Designing an antibody Fv against a molybdopterin synthase sulfur carrier subunit

The target is the sulfur carrier subunit of molybdopterin synthase from Verrucomicrobiota.

Target sequence: MKVRVELYSRLKEIVDASLLELSLPENATVKDLFEQLKARYPQMRDFEKSVLFGIGVEFVDRNHVLNDGDVVAIMPPVQGG

Starting design: VH: EVQLQQSGAELVRPGASVKLSCKASGYTFSIAYAHWVKQTPVHGLEWIGAIIDEHLRPVYNQKFKGKATLTADISSTTAYMELRSLTSEDSAVYFCISFDFADGLIYWGQGTTLTVSS VL: DIVMTQSPSSLAVSAGEKVTLSCKSSQSLLLSDVGLFALAWYQQKPGLSPTLLIYWASNRDSGVPDRFTGSGSGTDFTLTITSVQAEDLAVYYCKQHLKYLTFGGGTKLEIK

Structure prediction before any mutation:
Amino acid sequence: MKVRVELYSRLKEIVDASLLELSLPENATVKDLFEQLKARYPQMRDFEKSVLFGIGVEFVDRNHVLNDGDVVAIMPPVQGG
Amino acid sequence: EVQLQQSGAELVRPGASVKLSCKASGYTFSIAYAHWVKQTPVHGLEWIGAIIDEHLRPVYNQKFKGKATLTADISSTTAYMELRSLTSEDSAVYFCISFDFADGLIYWGQGTTLTVSS
Amino acid sequence: DIVMTQSPSSLAVSAGEKVTLSCKSSQSLLLSDVGLFALAWYQQKPGLSPTLLIYWASNRDSGVPDRFTGSGSGTDFTLTITSVQAEDLAVYYCKQHLKYLTFGGGTKLEIK
């Protein structure tokens, strides 16, 4: 299945893009998506415990099962204003 | 700094349609996650719906399905909401909202007053 | 659907008093991966758009006075104003943003 990833803040700099398309196995989770990103972009490991995942108008956790055509936003949490 | 400029007040007749706009300015950003909220004295703030991704797919509060249609134009950084088959129940102040996932903050437009009057 | 319930619906207090506003959600607002709660507080003064006071349940937005304190966890959240001032006349809304957006019914604060 195919999903798209929207990257924000420092994550755009690591990838040198704001948007990626990834191919994942059927029933892949957000965890599986992030593992594929970390494999391709090792600097993503620095954000292992500090990123939020959004799909549509919902935050999702790493166990969330992805569907074909999902757009997953990945963003660091706010450090305050 | 994000600023959201909404279209001006509207006075319309029952049965008509209206298209409200919300233009982002100040900085380049995506309007793809624009939200719309209705405010009345009786019901307070009610979420209408949002554009949820770069494909401009709308998600609606069930209450507003069939009433509202949400669109956006990424190139002009403008979000739109069309309200159809207007009745006096649609008289309200309507806000557009931009959500920034990076800081968890919401930026509000100034509101557009819609008056539906026979 | 996550239901947000605010109490009281209104109150009037004298300047300098401490007030506590309650907001309850029908389900936990916890983002367990990061340990944050998807809850914000807004102030709406008469005739104006809502403005952010508190985000992630307890963080004051820039420029918000120290007398405003957000607290709580899970499903129970509180906005405390420790010394109410005349300029605090407003309706206060809580909002969840875990799934869609849902606002509480608001608390109208009046200053005697």
């Amino acid at each position: 299945m195919k999903v798209r990833v929207e990257l924000y803040s420092r994550l755009k700099e690591i990838v040198d893009a704001s948007l990626l398309e990834l191919s994942l196995p059927e029933n892949a989770t957000v965890k599986d998506l992030f593992e594929q990103l970390k494999a391709r972009y090792p600097q993503m490991r620095d954000f292992e415990k500090s990123v939020l995942f959004g799909i549509g108008v919902e935050f999702v956790d790493r166990n969330h099962v992805l569907n074909d055509g999902d757009v997953v936003a990945i963003m660091p949490p706010v450090q305050g204003g | 700094e994000v600023q959201l400029q909404q279209s001006g007040a509207e006075l319309v007749r029952p049965g008509a349609s209206v298209k409200l706009s919300c233009k982002a300015s100040g900085y380049t950003f995506s309007i793809a996650y624009a939200h719309w909220v209705k405010q009345t004295p009786v019901h307070g703030l009610e979420w209408i719906g949002a554009i949820i991704d770069e494909h401009l797919r709308p998600v609606y509060n069930q209450k507003f399905k069939g009433k509202a249609t949400l669109t956006a134009d990424i190139s002009s950084t403008t979000a739109y909401m069309e309200l159809r088959s207007l009745t006096s129940e649609d008289s309200a102040v309507y806000f557009c909202i931009s959500f920034d996932f990076a800081d968890g903050l919401i930026y509000w437009g100034q509101g557009t007053t819609l008056t539906v009057s026979s | 659907d996550i239901v947000m319930t605010q109490s009281p619906s209104s109150l009037a207090v004298s300047a300098g008093e401490k007030v506590t506003l309650s907001c309850k959600s029908s389900q936990s607002l916890l983002l367990s991966d990061v340990g944050l709660f998807a809850l914000a507080w807004y102030q709406q003064k008469p005739g104006l758009s809502p403005t952010l006071l508190i985000y992630w349940a307890s963080n004051r937005d820039s420029g918000v006075p120290d007398r405003f304190t957000g607290s709580g966890s899970g499903t129970d959240f509180t906005l405390t104003i420790t010394s109410v001032q005349a300029e605090d006349l407003a309706v206060y809304y809580c909002k969840q943003h875990l799934k869609y957006l849902t606002f509480g019914g608001g608390t109208k604060l009046e200053i005697k």

The site spans strand residues such as E6, Y8, L52 and M75, the loop from I55 to D61, and the tail from P77 to G81. Binder residues carry H: for the heavy chain or L: for the light chain, and target residues have no prefix. Numbering is sequential along each chain. All structures and outcomes here are computed predictions, not laboratory measurements.

The starting design is the first lead. Its CDR-H2 lies against R4 and G56, its CDR-H3 touches M75, and its CDR-L3 forms backbone hydrogen bonds with V57 and F59.

1. What is the expected effect of H:A102W on binding? Probably none. This CDR-H3 alanine has no steady contact, whereas tryptophan reaches L52, F53, F59, A73 and M75. The pose shifts, however: neighbouring H:F101 leaves M75 for E58, and L:D33 loses some of its hold on D61 and R62. The gains and losses may cancel, and the starting design stays.

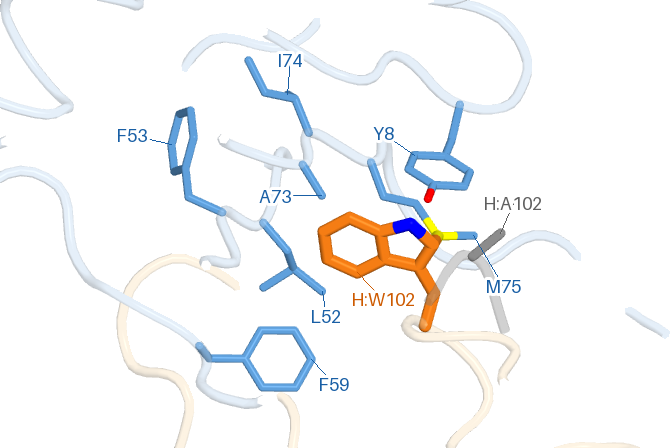
H:A102W near L52, F53, F59, A73 and M75, with the old side chain gray, the new one orange and target residues blue. Throughout, dashed lines are the polar contacts of just the one model drawn; a bond that most other predictions lack is treated as absent in the text.

2. Is H:D53Y predicted to be favourable or unfavourable? Neither; it looks neutral. The CDR-H2 aspartate only grazes V71, and tyrosine finds no lasting partner. Contacts appear elsewhere, including H:A32 with Y8 and H:H55 with V71, but bring no overall gain.

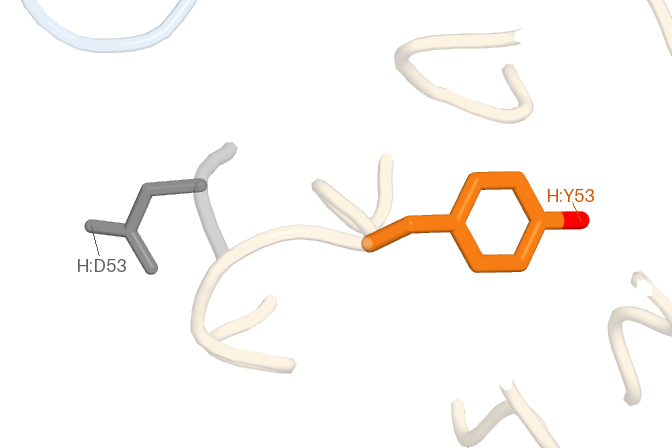
H:D53Y, with the old binder overlaid on the new pose and no target residue close enough to draw.

3. Are H:D53Y, H:R57D and H:F101W together harmful or helpful to the modelled complex? They are roughly neutral. Both CDR-H2 positions lose a faint touch on V71. In CDR-H3, tryptophan extends the phenylalanine's contact with M75 to Y8, G54, F59 and A73. The pose also shifts, parting H:W47 from V57 and L:K99 from E58, which may offset the broader packing. None is kept.

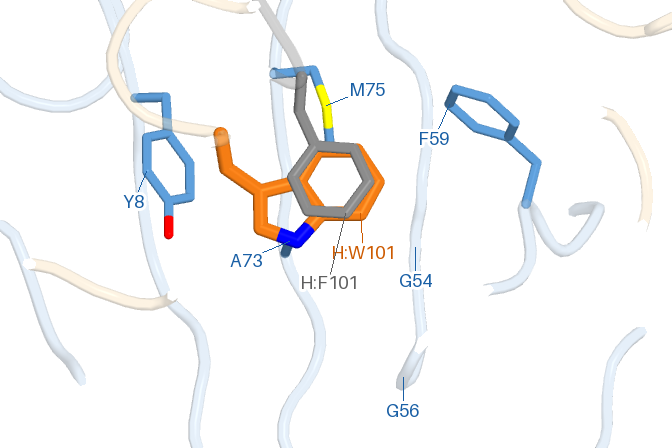
H:F101W among Y8, G54, G56, F59, A73 and M75.

4. Where does the variant with H:H55L, H:F101W and L:Y100R land relative to the current lead? Above it in predicted binding, so all three are carried forward. Tryptophan again spreads from M75 across Y8, G54, F59 and A73, a largely nonpolar patch suited to a broad ring, this time without a shift in pose. H:L55 meets R4 more lightly than histidine did, and L:R100 keeps the tyrosine's packing and backbone hydrogen bond with V57. The tryptophan is a plausible contributor, but its effect is not isolated.

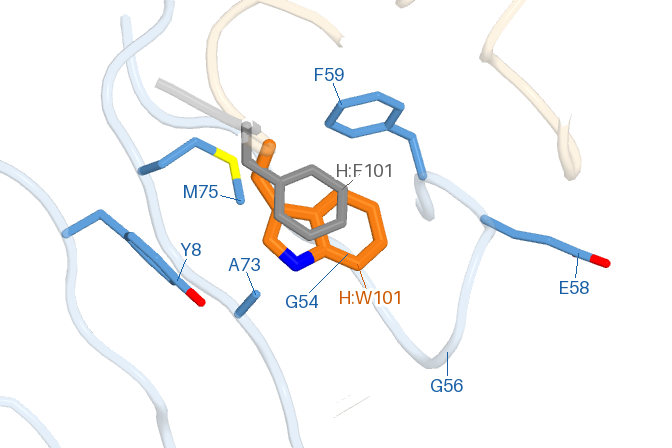
H:F101W with Y8, G54, G56, E58, F59, A73 and M75.

5. How are H:F29L, H:L55F and L:H97G expected to affect binding? They probably leave it unchanged. In the current lead, H:F29 rests on Y8 and L:H97 on F59; the smaller replacements lose the first contact and weaken the second. H:F55 settles against R4, perhaps compensating. The lead stays.

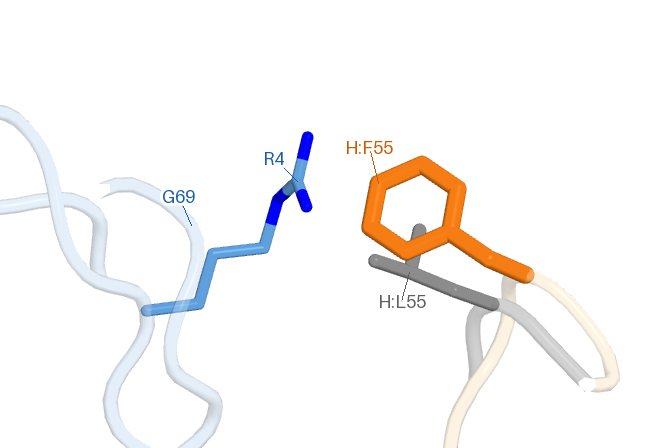
H:L55F beside R4 and G69, with the old binder overlaid on the new pose.

6. Do H:R57K, L:L31I and L:L98T look favourable or unfavourable for binding? Unfavourable, by the prediction. Lysine loses the arginine's faint contacts with G69 and V71, while L:I31 still lies against L52 and F59. Threonine in CDR-L3 only brushes the target loop, and the backbone hydrogen bond from L:L98 to F59 disappears. A side chain can disturb main-chain pairing, which may be the cost here, although the other substitutions could contribute.

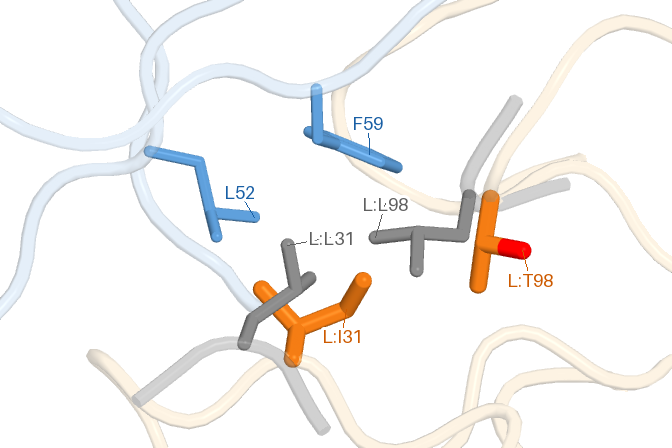
L:L98T and L:L31I near L52 and F59.

7. Do H:L55F and L:K99H harm or help the predicted complex? Neither, to any clear degree. This time H:F55 finds no steady contact, so its packing on R4 seems unreliable. L:H99 preserves the lysine's packing against E58 and adds a hydrogen bond to it, but the pair does not displace the lead.

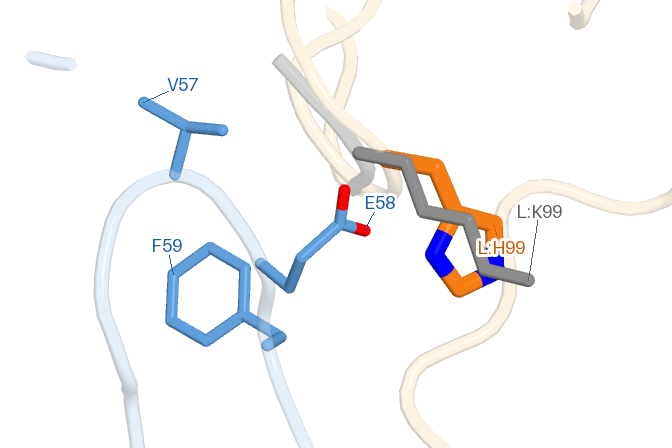
L:K99H beside V57, E58 and F59.

8. Where does L:L98I land relative to the current lead? On par in predicted binding, so leucine stays. Isoleucine preserves the backbone hydrogen bond with F59. Since it branches close to the backbone, as threonine does, branching alone is unlikely to explain trial 6.

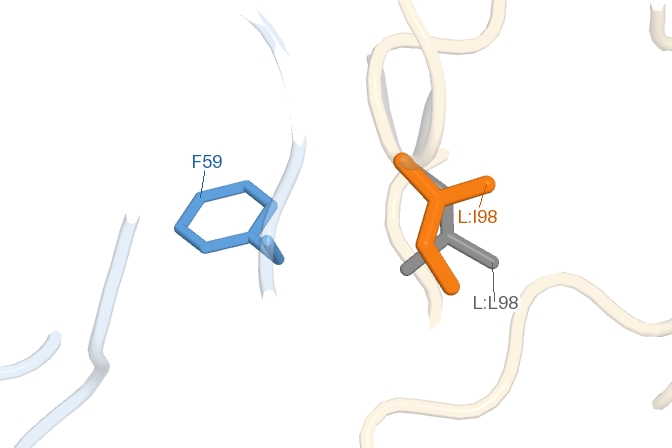
L:L98I next to F59.

9. What binding outcome is expected from L:L31I with L:K99P? Probably diminished binding. Isoleucine keeps the contacts with L52 and F59, but proline nearly loses E58. On either side of it, L:L98 loses its hydrogen bond to F59 and L:R100 its packing on V57. Proline's constrained backbone plausibly distorts CDR-L3, though L:L31I also appears in trial 6 and cannot be cleared.

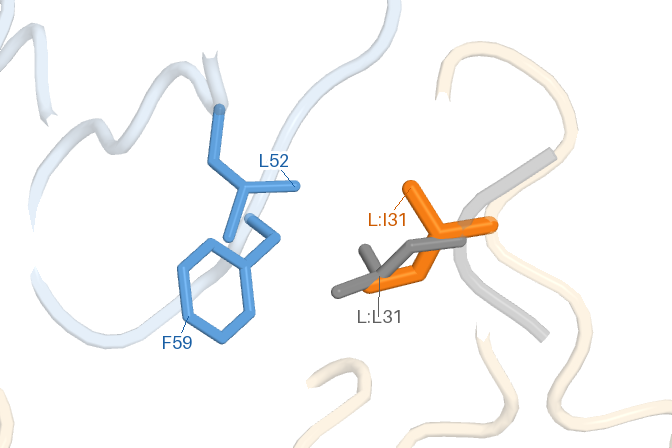
L:L31I against L52 and F59.

10. Are L:Y55F and L:D61G predicted to be favourable or unfavourable? They look neutral and are set aside. Without its hydroxyl, the framework ring at L:55 rests on V78 instead of Q79. Position L:61, in CDR-L2, has no steady contact before or after. The salt bridge from L:D33 to R62 is lost, suggesting that it is dispensable.

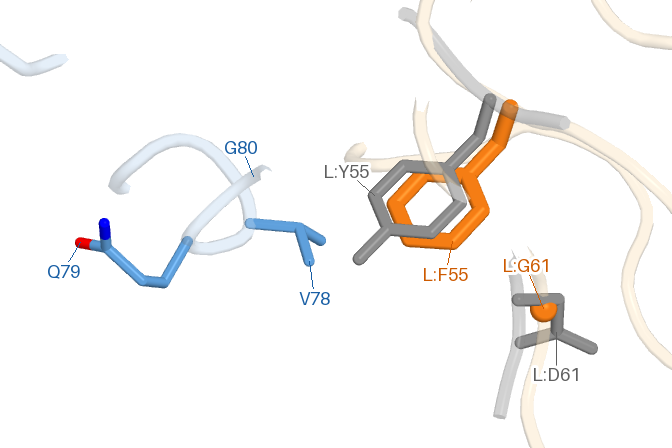
L:Y55F and L:D61G, with V78, Q79 and G80.

11. Is H:D103N harmful or helpful to the modelled complex? It is roughly neutral. This CDR-H3 aspartate skims V78, Q79 and G80, and asparagine skims only Q79. A few contacts elsewhere fade, including H:W101 with A73. Removing the charge at similar size appears to offer nothing.

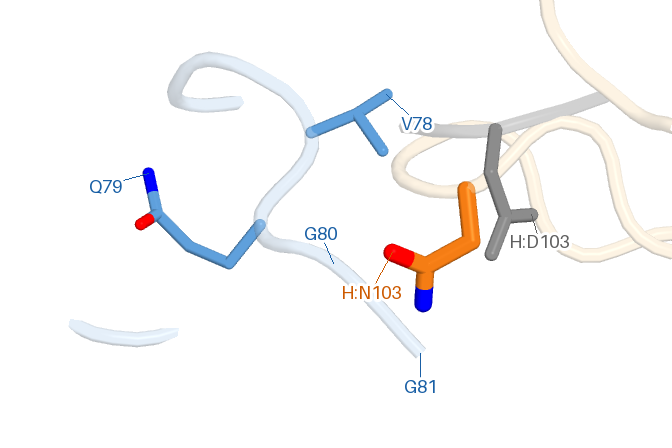
H:D103N near V78, Q79, G80 and G81.

12. Where does the variant with H:I52N, H:A102I and L:H97D land against the current lead? Below it in predicted binding. Asparagine gives up the isoleucine's packing on G56, and H:I102 trades light contacts around M75 and the tail for a slight touch on Y8. L:D97 barely reaches F59, and a new salt bridge between L:R100 and E58 does not rescue the variant. Glycine at L:97 was tolerated in trial 5, so placing a charge beside F59 may matter more than losing histidine, but the causes cannot be separated.

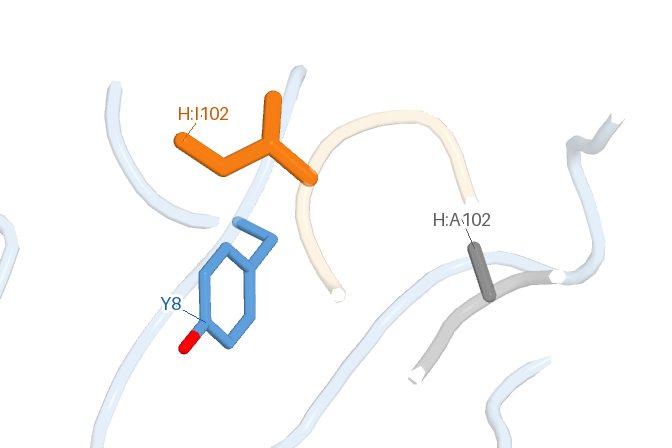
H:A102I near Y8, with the old binder overlaid on the new pose.

13. What are H:D53P, H:D103I and L:D61Y expected to do to binding? Probably little. Proline loses the packing that H:D53 has on V71 in the current lead, and H:L55 takes it up. Neither H:I103 nor L:Y61 engages the target. The hydrogen bond between L:L98 and F59 also goes, so its loss does not always bring a predicted penalty. The lead stays.

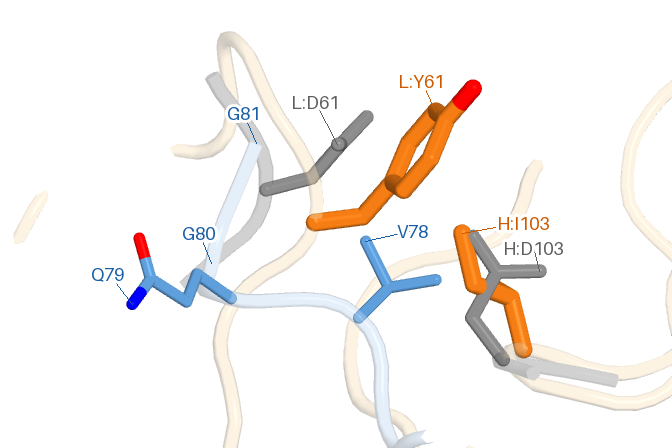
H:D103I and L:D61Y, with V78, Q79, G80 and G81.

14. Do H:F29L and H:E54R look favourable or unfavourable for binding? Neither, in the prediction. H:E54 makes a backbone hydrogen bond to E6 but puts like charges close together; arginine forms a salt bridge instead. Meanwhile, H:L29 again loses the contact with Y8. These effects may cancel, or both may be small, and neither substitution is kept.

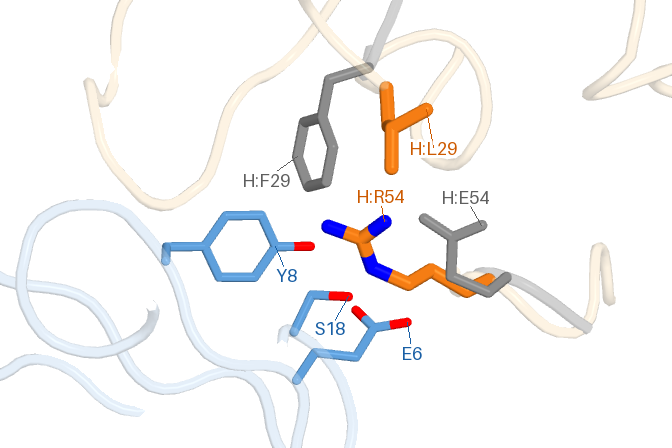
H:E54R and H:F29L, with E6, Y8 and S18.

15. Does H:V59I harm or help the predicted complex? It is about neutral. The extra carbon turns a glancing CDR-H2 contact with V57 into steady packing. The chemistry suits that nonpolar residue, but the addition seems too small to matter, and valine stays.

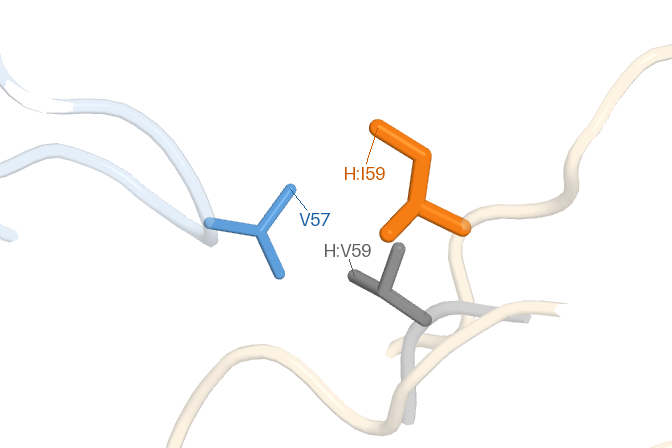
H:V59I beside V57.

16. Where does the variant with H:D53N and L:L36Y land? On par with the current lead in predicted binding. H:N53 cedes V71 to H:L55. In CDR-L1, tyrosine keeps the leucine's contact with P77 and also reaches L52. However, H:W101 loses G54 and A73, which may offset the gains, and the pair is dropped.

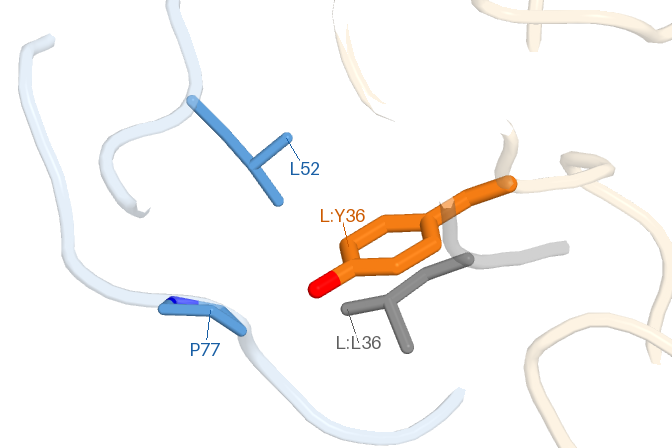
L:L36Y with L52 and P77.

17. What is the expected outcome of L:L31V with L:V34S? Probably improved binding, and both CDR-L1 substitutions are carried forward. L:V31 holds L52 and F59 with a smaller side chain, while serine gives up the packing of L:V34 on S50 and only grazes L52. Elsewhere, H:R57 gains a hydrogen bond to the G69 backbone, L:Y55 meets V78, and the L:D33 salt bridge goes. Less bulk may let the Fv sit better, but the contacts give no clear explanation.

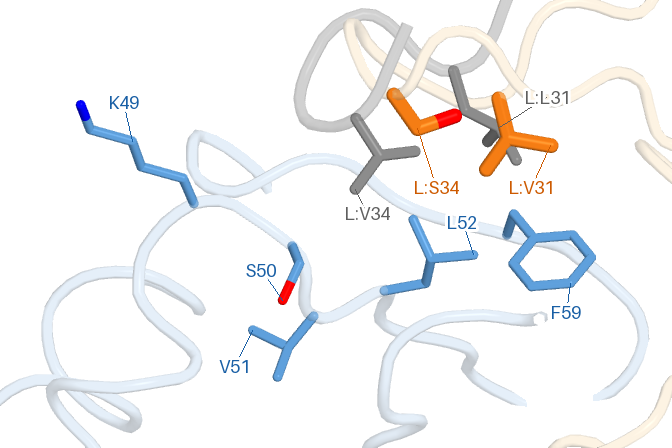
L:L31V and L:V34S, with K49, S50, V51, L52 and F59.

18. Is H:D103Y predicted to be favourable or unfavourable? Favourable, and it is kept. The aspartate has no steady contact in the current lead, whereas tyrosine hydrogen-bonds to the Q79 backbone. L:W56 gains a hydrogen bond to the P77 backbone and L:A38 meets F59, although L:Y55 and L:W56 leave V78. Tyrosine probably combines reach with a polar tip, which neither asparagine nor isoleucine offered in the earlier lead.

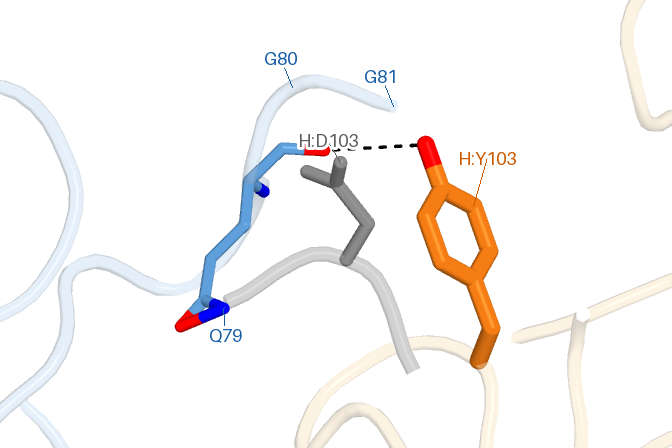
H:D103Y near Q79, G80 and G81, with the old binder overlaid on the new pose.

The best design overall carries H:H55L, H:F101W, H:D103Y, L:L31V, L:V34S and L:Y100R. Its predicted binding is far better than that of the start, and its interface is modelled with confidence.

Final design: VH: EVQLQQSGAELVRPGASVKLSCKASGYTFSIAYAHWVKQTPVHGLEWIGAIIDELLRPVYNQKFKGKATLTADISSTTAYMELRSLTSEDSAVYFCISFDWAYGLIYWGQGTTLTVSS VL: DIVMTQSPSSLAVSAGEKVTLSCKSSQSLLVSDSGLFALAWYQQKPGLSPTLLIYWASNRDSGVPDRFTGSGSGTDFTLTITSVQAEDLAVYYCKQHLKRLTFGGGTKLEIK

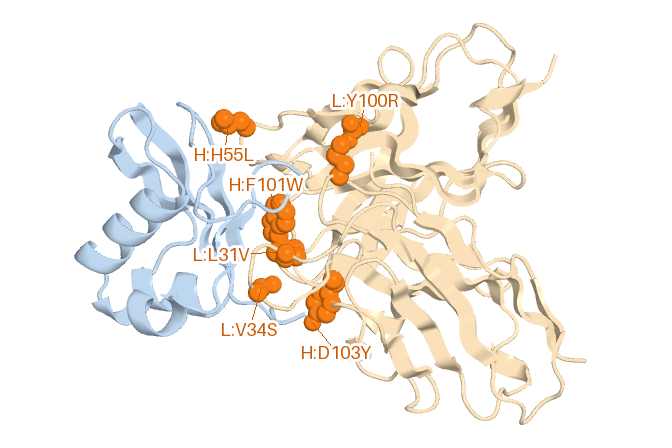
The final complex, with the target pale blue, the binder pale orange and side chains that differ from the start as orange spheres.

The predictions favour a binder that covers the target's nonpolar face while holding its exposed backbone. A broad aromatic at H:101 spans Y8, G54, the G56 to F59 stretch, A73 and M75, though tryptophan arrives only alongside other substitutions. L:V31 and L:W56 cover L52 and F59, H:I52 lies on G56, and H:W47 on V57. Compact side chains at L:31 and L:34 are favoured as a pair.

For polar contacts, the models favour a CDR-L3 that pairs with the backbone of V57 and F59, with leucine or isoleucine at L:98 and lysine or histidine at L:99 facing E58. H:Y33 hydrogen-bonds to E6, and H:Y103 and L:W56 secure the tail. Tyrosine at H:103 is the only gain traced to a single substitution.

The changes to avoid, each seen only in combination, are proline at L:99, threonine at L:98, aspartate at L:97, asparagine at H:52, lysine at H:57, and isoleucine at L:31 or H:102. Varying H:53 or L:61 brings no predicted benefit, and extra packing or a new salt bridge is often not enough, particularly when existing contacts are displaced.